Mutating a minibinder against a DUF86 domain-containing protein

The starting design was a 67-residue minibinder that laid its second and third helices, and the loop following them, against a mostly helical face of a DUF86 domain-containing protein from Gammaproteobacteria.

Target sequence: MDRFGDNYQESILEHVKQCLEELEELQAISTSRTWTRLEYRAAERLLHILIEAAIGYAKQRVKKTAVAIPSDAYQAFEKLVDLNILNAQELVTWKKIIGLRNVLVHDYLNLNRELIKSIIDKQDYKVIADFFAKA

Starting binder sequence: SKAAAFRRALRGRDSLSPRQILYAVLQFLWVVDPETEEEAEAEAEAEELLDQLLRADPDFDFDDDDQ

In silico complex, binder last:
């Protein structure tokens, strides 16, 4: 057993859990009032962290099955479908999530505000949580 | 309609950056719950455009396009 890999994985999953708890807090706030600018930026950052962690996890899953190391996020998730770990409908969802990551790195204005609020209000970030729960 | 708003956001697409196109696509796909056949058709168009954007630049970095 790779004990060093297990400790690293557990540390990443604990960080992901903390990010999810903070997103739930932001969602609760959103039901009662408009977010402050700082809260909005926190939501963006937390989603970005979760998505990068999910992409890294996907690449590790592909690597563990002795498949070629994927060169990008989309290729990683396509290979998970080839391996029957994800289905085609789940890939449609992950295309949106990868697209979201690409927008998040370059949002300098309020361009993403309604998008981020929708994701949090609908709790769509839980798709990412479910991904980490997969065996 | 929300479909008309999506198509209006993409009017003049040749002058939009990949990031602007991607944002409009994601705004529609995530924010709008399709209720009409027009909206369902727009959803299919947006999904196809998303796929094209992701495949065209798999190591995607919109800052490279702005340089």
């Amino acid at each position: 057993m790779d004990r060093f890999g297990d400790n690293y994985q557990e540390s990443i999953l604990e960080h992901v859990k903390q990010c999810l708890e903070e997103l739930e807090e932001l969602q609760a706030i959103s039901t009662s009032r408009t977010w402050t600018r700082l809260e909005y930026r926190a939501a963006e950052r937390l989603l970005h962290i979760l998505i990068e962690a999910a992409i890294g996890y996907a690449k590790q899953r592909v690597k563990k099955t002795a498949v070629a190391i994927p060169s990008d996020a989309y290729q990683a998730f396509e290979k998970l479908v080839d391996l029957n770990i994800l289905n085609a409908q789940e890939l449609v969802t992950w295309k949106k999530i990868i697209g979201l990551r690409n927008v998040l790195v370059h949002d300098y204005l309020n361009l993403n505000r309604e998008l981020i609020k929708s994701i949090i209000d609908k709790q769509d970030y839980k798709v990412i949580a479910d991904f980490f729960a997969k065996a | 309609s929300k479909a008309a708003a999506f198509r209006r956001a993409l009017r003049g697409r040749d002058s939009l950056s990949p990031r602007q196109i991607l944002y409009a696509v994601l705004q529609f796909l995530w924010v709008v719950d399709p209720e009409t056949e027009e909206e369902a058709e727009a959803e299919a168009e947006a999904e196809e455009l998303l796929d094209q954007l992701l495949r065209a630049d798999p190591d995607f970095d919109f800052d490279d396009d702005d340089q």

On binder helix 2, L22 and L26 covered the target's G99 and V103, while W30 sat among target K96, I97, L100, L115 and I119. On helix 3, L50 lay against target K95 and K96, and L54 against target Y74, K95 and I98. Salt bridges accompanied this hydrophobic center, joining binder D33, D51 and R55 to target K122, K95 and E78, respectively. All structures and effects described here were computed predictions, and none was confirmed by experiment.

The first variant carried the binder mutation L54K and was predicted to weaken binding severely. The leucine had rested against target Y74, K95 and I98, and with lysine there the binder could not be placed reliably. Burying a positive charge next to a target lysine was probably too costly.

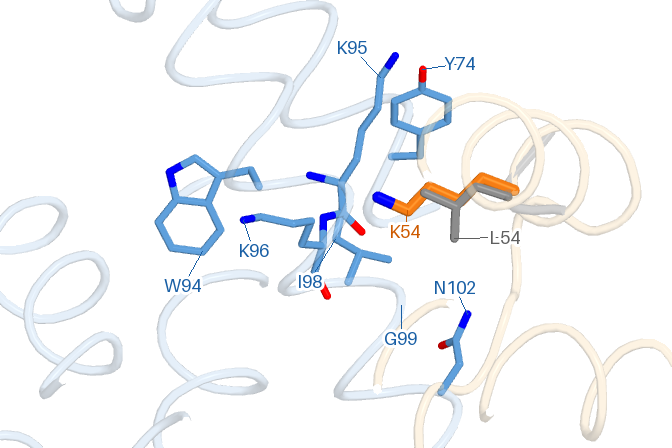
L54K laid onto the earlier pose near target Y74, K95 and I98, with the old side chain gray, the new one orange and target residues blue. In every panel, a dashed line is a polar contact in that particular model; a bond that most other predictions lack is treated as absent in the text.

L22E, D59N and F60Y together were predicted to be neutral, so the starting design remained the running best. Binder E22 still met target V103 but left G99, Y60 gave up the packing on target N102, and N59 lost what had been only glancing contact. These positions appeared to allow some polarity, although opposing effects could have cancelled.

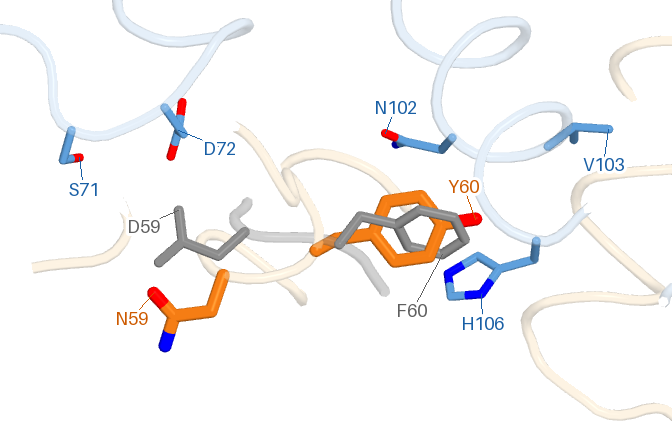
F60Y and D59N, with target S71, D72, N102 and H106.

With R19M and R55F, the modelled interface deteriorated. Binder M19 kept the arginine's contact with target H106 and added N102 and V103. Binder F55, however, let go of target Y74 and E78, surrendering packing, a hydrogen bond and a salt bridge. That looked the likelier cause, though the mutations were not separated.

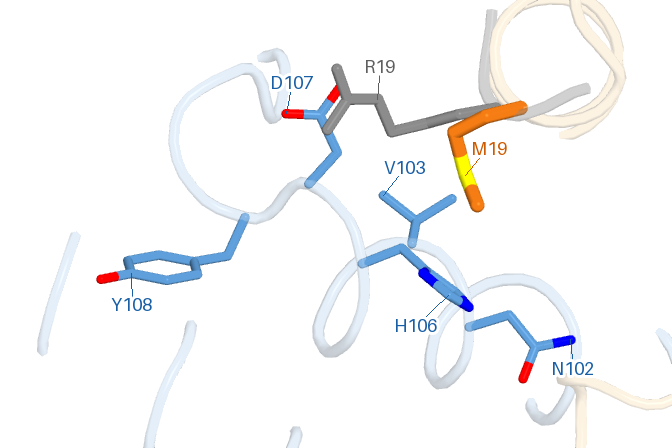
R19M beside target N102, V103 and H106.

Combining Y23K, L29F and D63L gave a predicted loss. Binder Y23 had hydrogen-bonded to the backbone of target L111 and lain against L111, N112 and L115; lysine traded all this for a salt bridge with target D107. Binder F29 stayed on target K96 and position 63 remained peripheral, while binder Q27 lost its hydrogen bond to target E114. The new ion pair apparently did not make up for the other changes.

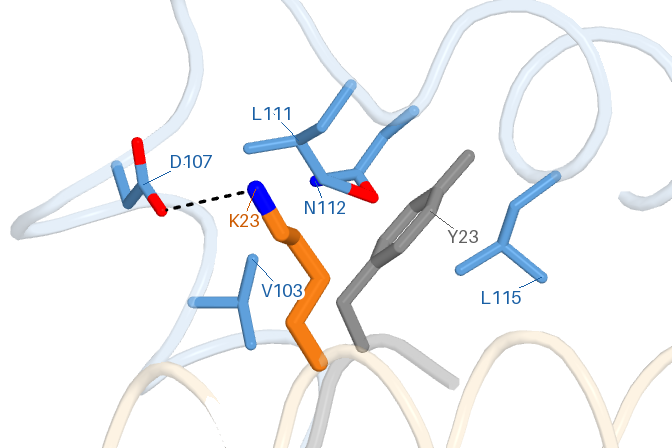
Y23K among target D107, L111, N112 and L115.

V31T, on its own, was predicted to strengthen binding and became the running best. Both side chains only grazed target S118 and K122 from helix 2, and a hydroxyl may suit that polar rim better than a methyl. Binder D59 settled against target D72, but W30 lost some interactions and the salt bridge from D33 to target K122 opened, so the contacts did not clearly explain the gain.

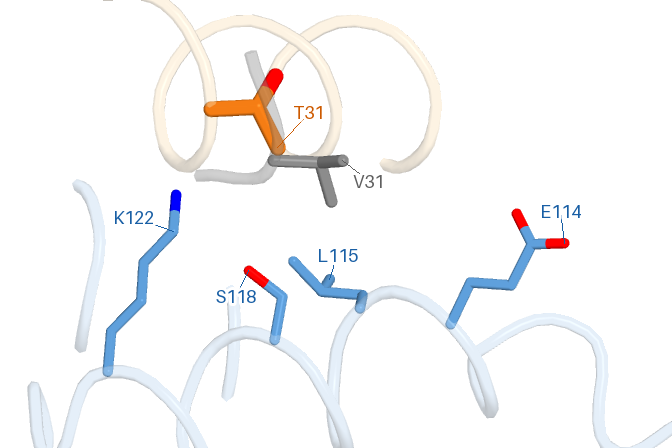
V31T near target E114, L115, S118 and K122.

On that background, F60I left the modelled interaction essentially unchanged and was not kept. The phenylalanine, in the binder's C-terminal loop, had leaned on target N102, whereas isoleucine made no lasting contact. The ring therefore seemed to contribute little.

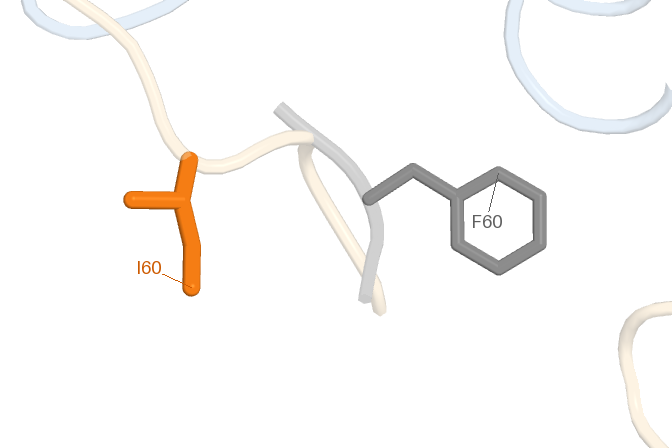
F60I, with the old binder laid onto the new pose and no target residue near enough to draw.

The single mutation R55Y was predicted to be deleterious. Arginine had lain against target Y74, hydrogen-bonded to it and paired with target E78; tyrosine merely brushed Y74. Binder D51 lost its own hydrogen bond to that residue too. An aromatic ring beside a carboxylate plausibly suits arginine, whose long, positively charged side chain can engage both.

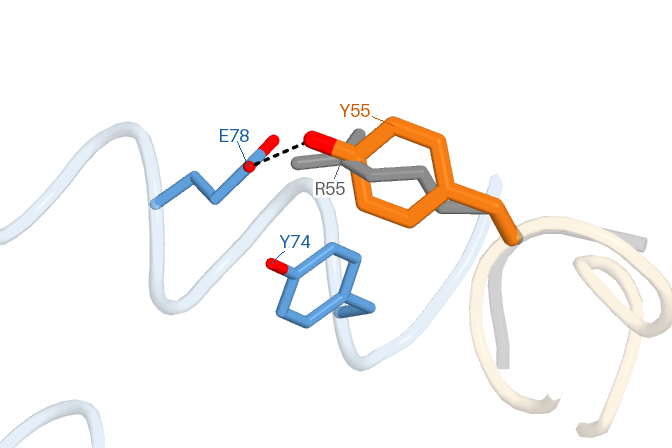
R55Y with target Y74 and E78.

D59H made no appreciable difference to predicted binding, and the running best stood. Histidine abandoned the aspartate's packing on target D72 and its salt bridge with target R101. Meanwhile binder D61 came against target D72 and binder D63 paired with target K59, suggesting that the acidic tail could compensate.

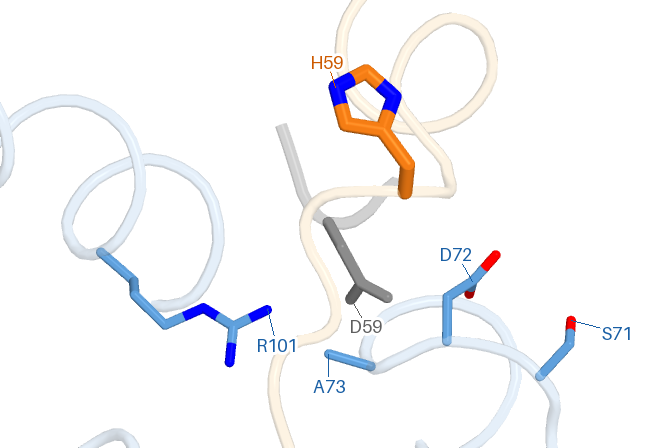
D59H near target S71, D72, A73 and R101.

Pairing L22M with L50K produced a large predicted loss, with no trustworthy placement of the binder. L22 had covered target G99 and V103, and L50 had lain along target K95 and K96. Leucine can pack on the hydrocarbon stems of those lysines, whereas another lysine brings a like charge. This made L50K the stronger suspect, without clearing L22M.

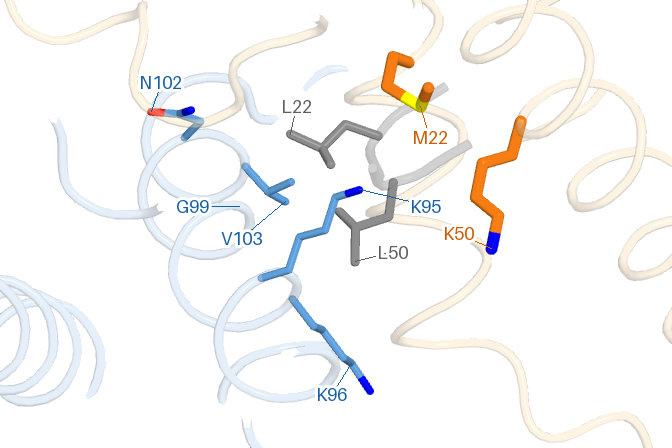
L22M and L50K, with target K95, K96, G99 and V103.

The modelled interaction got weaker with L29K, R55Y and D59Y, and the binder shifted on the target. Binder K29 still touched target K96, but Y59 lost the aspartate's hold on target D72 and R101. This time Y55 packed against target Y74 and E78 and hydrogen-bonded to the latter, though it could not supply a salt bridge. The result agreed with that of R55Y alone.

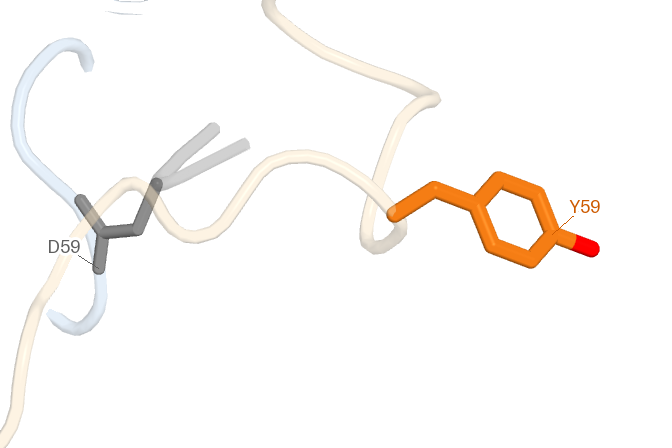
D59Y, with the old binder superposed on the new pose and no target residue within drawing range.

Y23Q, A24I and W30F together improved the modelled interface and joined V31T in the running best. Binder F30 kept most of the tryptophan's neighbors, including target K96, L115 and I119, and the backbone hydrogen bond to target K122. Q23 gave up the tyrosine's contacts around target L111, and I24, like the alanine, stayed clear of the target. Elsewhere, binder Q27 met target L115, the F60 backbone bonded to target R101, and D61 paired with target K59. Smaller side chains at 23 and 30 may have let the helix settle better, but no single mutation could be credited.

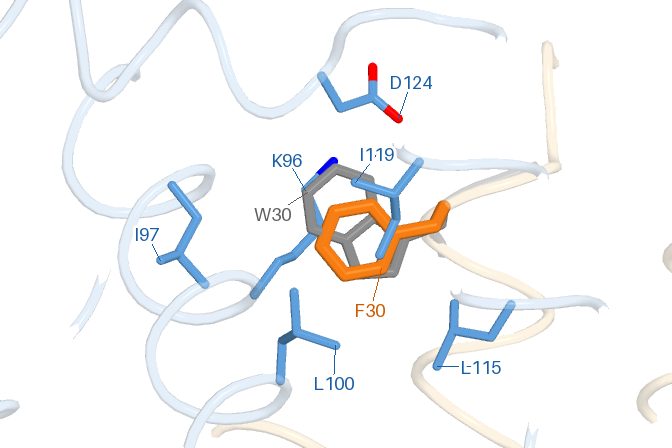
W30F among target K96, I97, L100, L115, I119 and D124.

Adding E45I and F60G brought a predicted gain, and both were carried forward. Position 45, on helix 3, had no persistent target contact before or after. Glycine lost the phenylalanine's packing on target H106 and its backbone bond to target R101. However, binder P58 returned to target D72, Q27 again bonded to target E114, and D33 recovered its salt bridge with target K122. A more flexible loop may have helped, though an indirect effect of E45I was also possible.

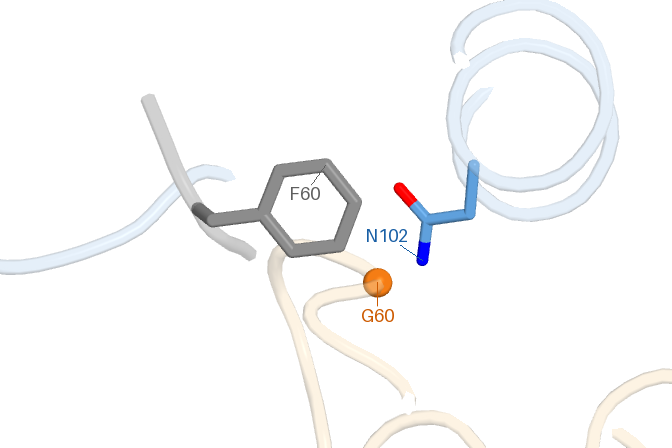
F60G near target N102, with the old binder laid onto the new pose.

The variant with L22Q, G60M and F62L was predicted to weaken binding greatly. Binder Q22 only skimmed target G99 and V103, and neighboring L26 also came off V103. Neither new loop residue engaged the target, and the links to target E114 and K122 broke again. Poorer helix packing may have contributed, but since glutamate at 22 had been tolerated earlier, losing the glycine could have mattered as well.

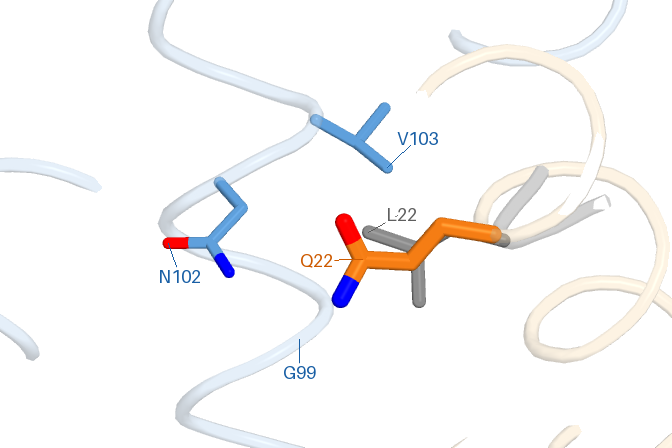
L22Q facing target G99, N102 and V103.

Q27F, V32S and G60F were predicted to be deleterious as a set. Binder F27 replaced hydrogen bonds to target N112 and E114 with packing on those residues and L115, while S32 and F60 found no regular partner. Binder P58 lost its backbone hydrogen bonds to target R101 and N102. Either loss of polar contacts could have been responsible, and the latter fitted the idea that glycine helped the loop sit down.

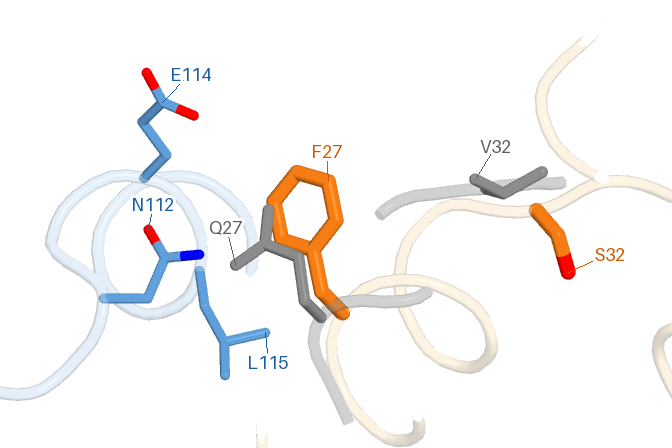
Q27F and V32S, with target N112, E114 and L115.

With L50F, R55F and D59V, the modelled interface deteriorated sharply, and no dependable binding arrangement emerged. The mutations removed the charges that paired with target E78 and R101 and put a bulkier residue where leucine had met target K95 and K96. Their individual shares could not be resolved.

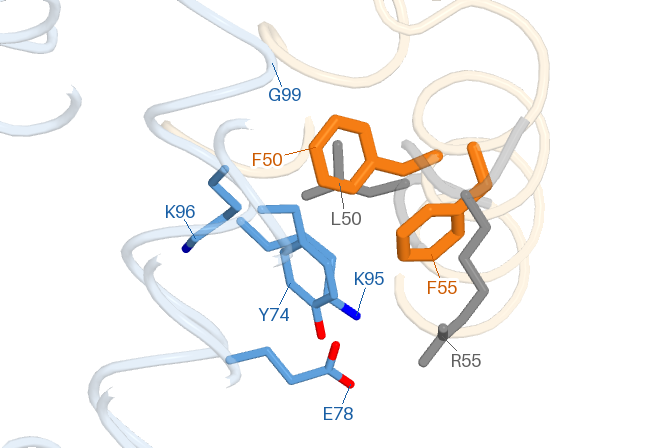
L50F and R55F, with target Y74, E78, K95 and K96.

L54Y alone caused a large predicted loss. Tyrosine retained the leucine's contacts with target Y74, K95 and I98, and even added hydrogen bonds to the backbone of target K95 and G99. Yet binder D51 and R55 both lost their hydrogen bonds to target Y74, and L26 left target V103. The larger ring probably fitted only at its neighbors' expense. Taken with L54K, this suggested a site suited to a nonpolar side chain of leucine's size.

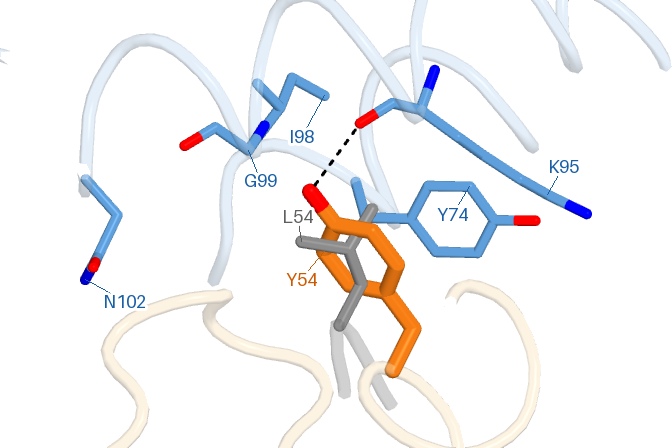
L54Y among target Y74, K95, I98, G99 and N102.

The modelled interaction became much weaker with L22F, E47I and R55E. Binder F22 still covered target G99 and V103, while I47 loosened the contact with target V92. E55 disengaged from target Y74 and E78, plausibly repelled by the latter. The disturbance extended along helix 3, where D51 lost its bond to target Y74 and L54 came away from target Y74 and I98.

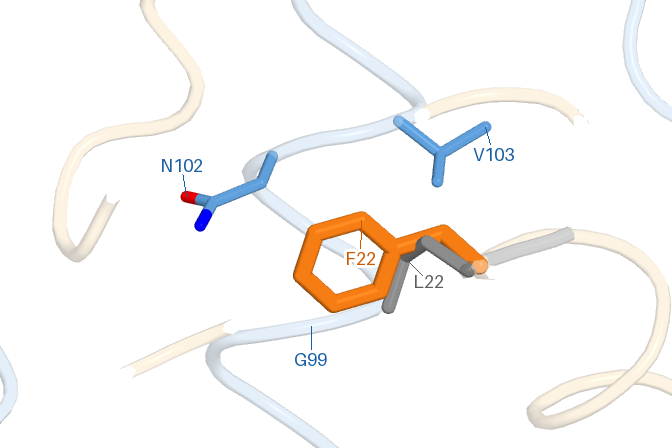
L22F beside target G99, N102 and V103.

D59E was predicted to be neutral and was not adopted. Glutamate preserved the packing on target D72, the hydrogen bond to the backbone of target A73 and the salt bridge with target R101. Its extra length found no new partner and brought its negative charge close to that of target D72.

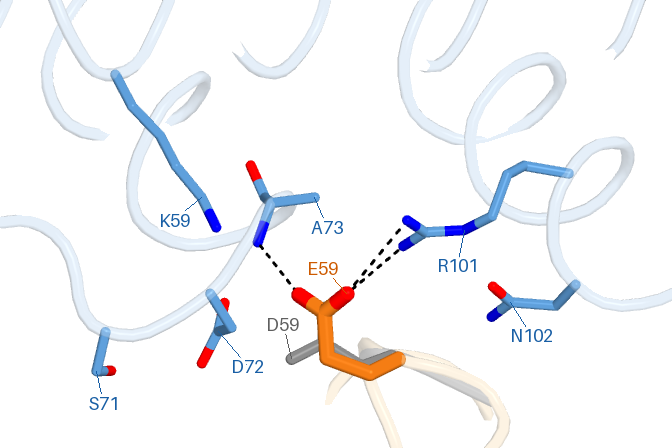
D59E near target D72, A73 and R101.

L22A, E39D and R55E together were predicted to weaken binding. Alanine scarcely reached target V103 and no longer covered G99, while binder position 39 stayed outside the interface. E55 again lost the arginine's partners, and again binder D51 and L54 lost their hold on target Y74. That recurrence pointed toward the charge reversal, although it was never tested alone.

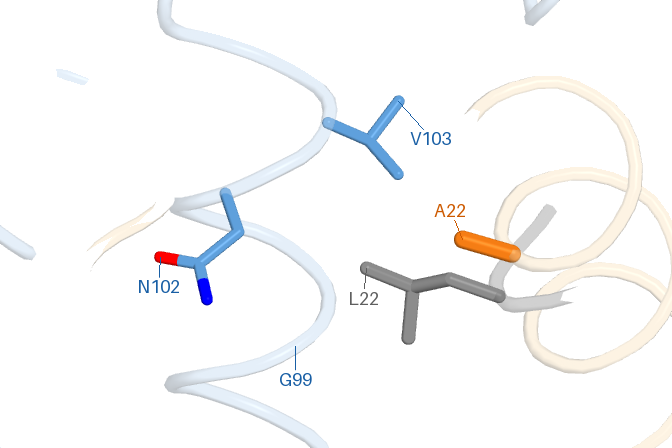
L22A opposite target G99, N102 and V103.

The best design overall carried Y23Q, A24I, W30F, V31T, E45I and F60G. Its interface was modelled with confidence, and it represented a large predicted gain over the start.

Final binder sequence: SKAAAFRRALRGRDSLSPRQILQIVLQFLFTVDPETEEEAEAEAIAEELLDQLLRADPDGDFDDDDQ

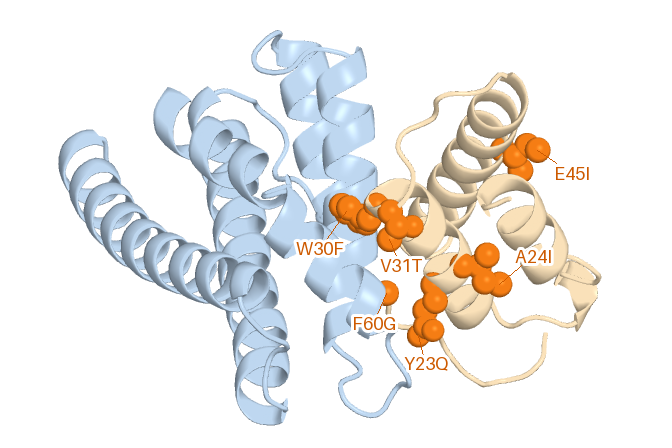
The whole final complex, with the target pale blue, the binder pale orange and side chains that differ from the start as orange spheres.

Against this target, the predictions favored a hydrophobic center built from moderately sized side chains. Binder L22 and L26 covered target G99 and V103, L50 lay along target K95 and K96, and L54 sat between target Y74, K95 and I98. An aromatic residue at 30, phenylalanine in the best design, occupied the patch around target L100, L115 and I119. The evidence for leucine was most direct at 54; L26 was never varied, and positions 22, 30 and 50 changed only alongside others.

Around that center, the predictions favored matched polar groups, above all arginine at binder 55 for target Y74 and E78. The best design also kept D51 against target Y74 and K95, D33 against target K122, and Q27 bonded to target N112 and E114. Threonine was preferred to valine at 31, and glycine at 60 belonged to a favorable pair, whereas the acid at 59 was replaceable. The models argued against lysine or tyrosine at 54, aromatic or acidic residues at 55 and, less directly, lysine or phenylalanine at 50. They also warned against judging a side chain by its own new contacts when its neighbors lost theirs.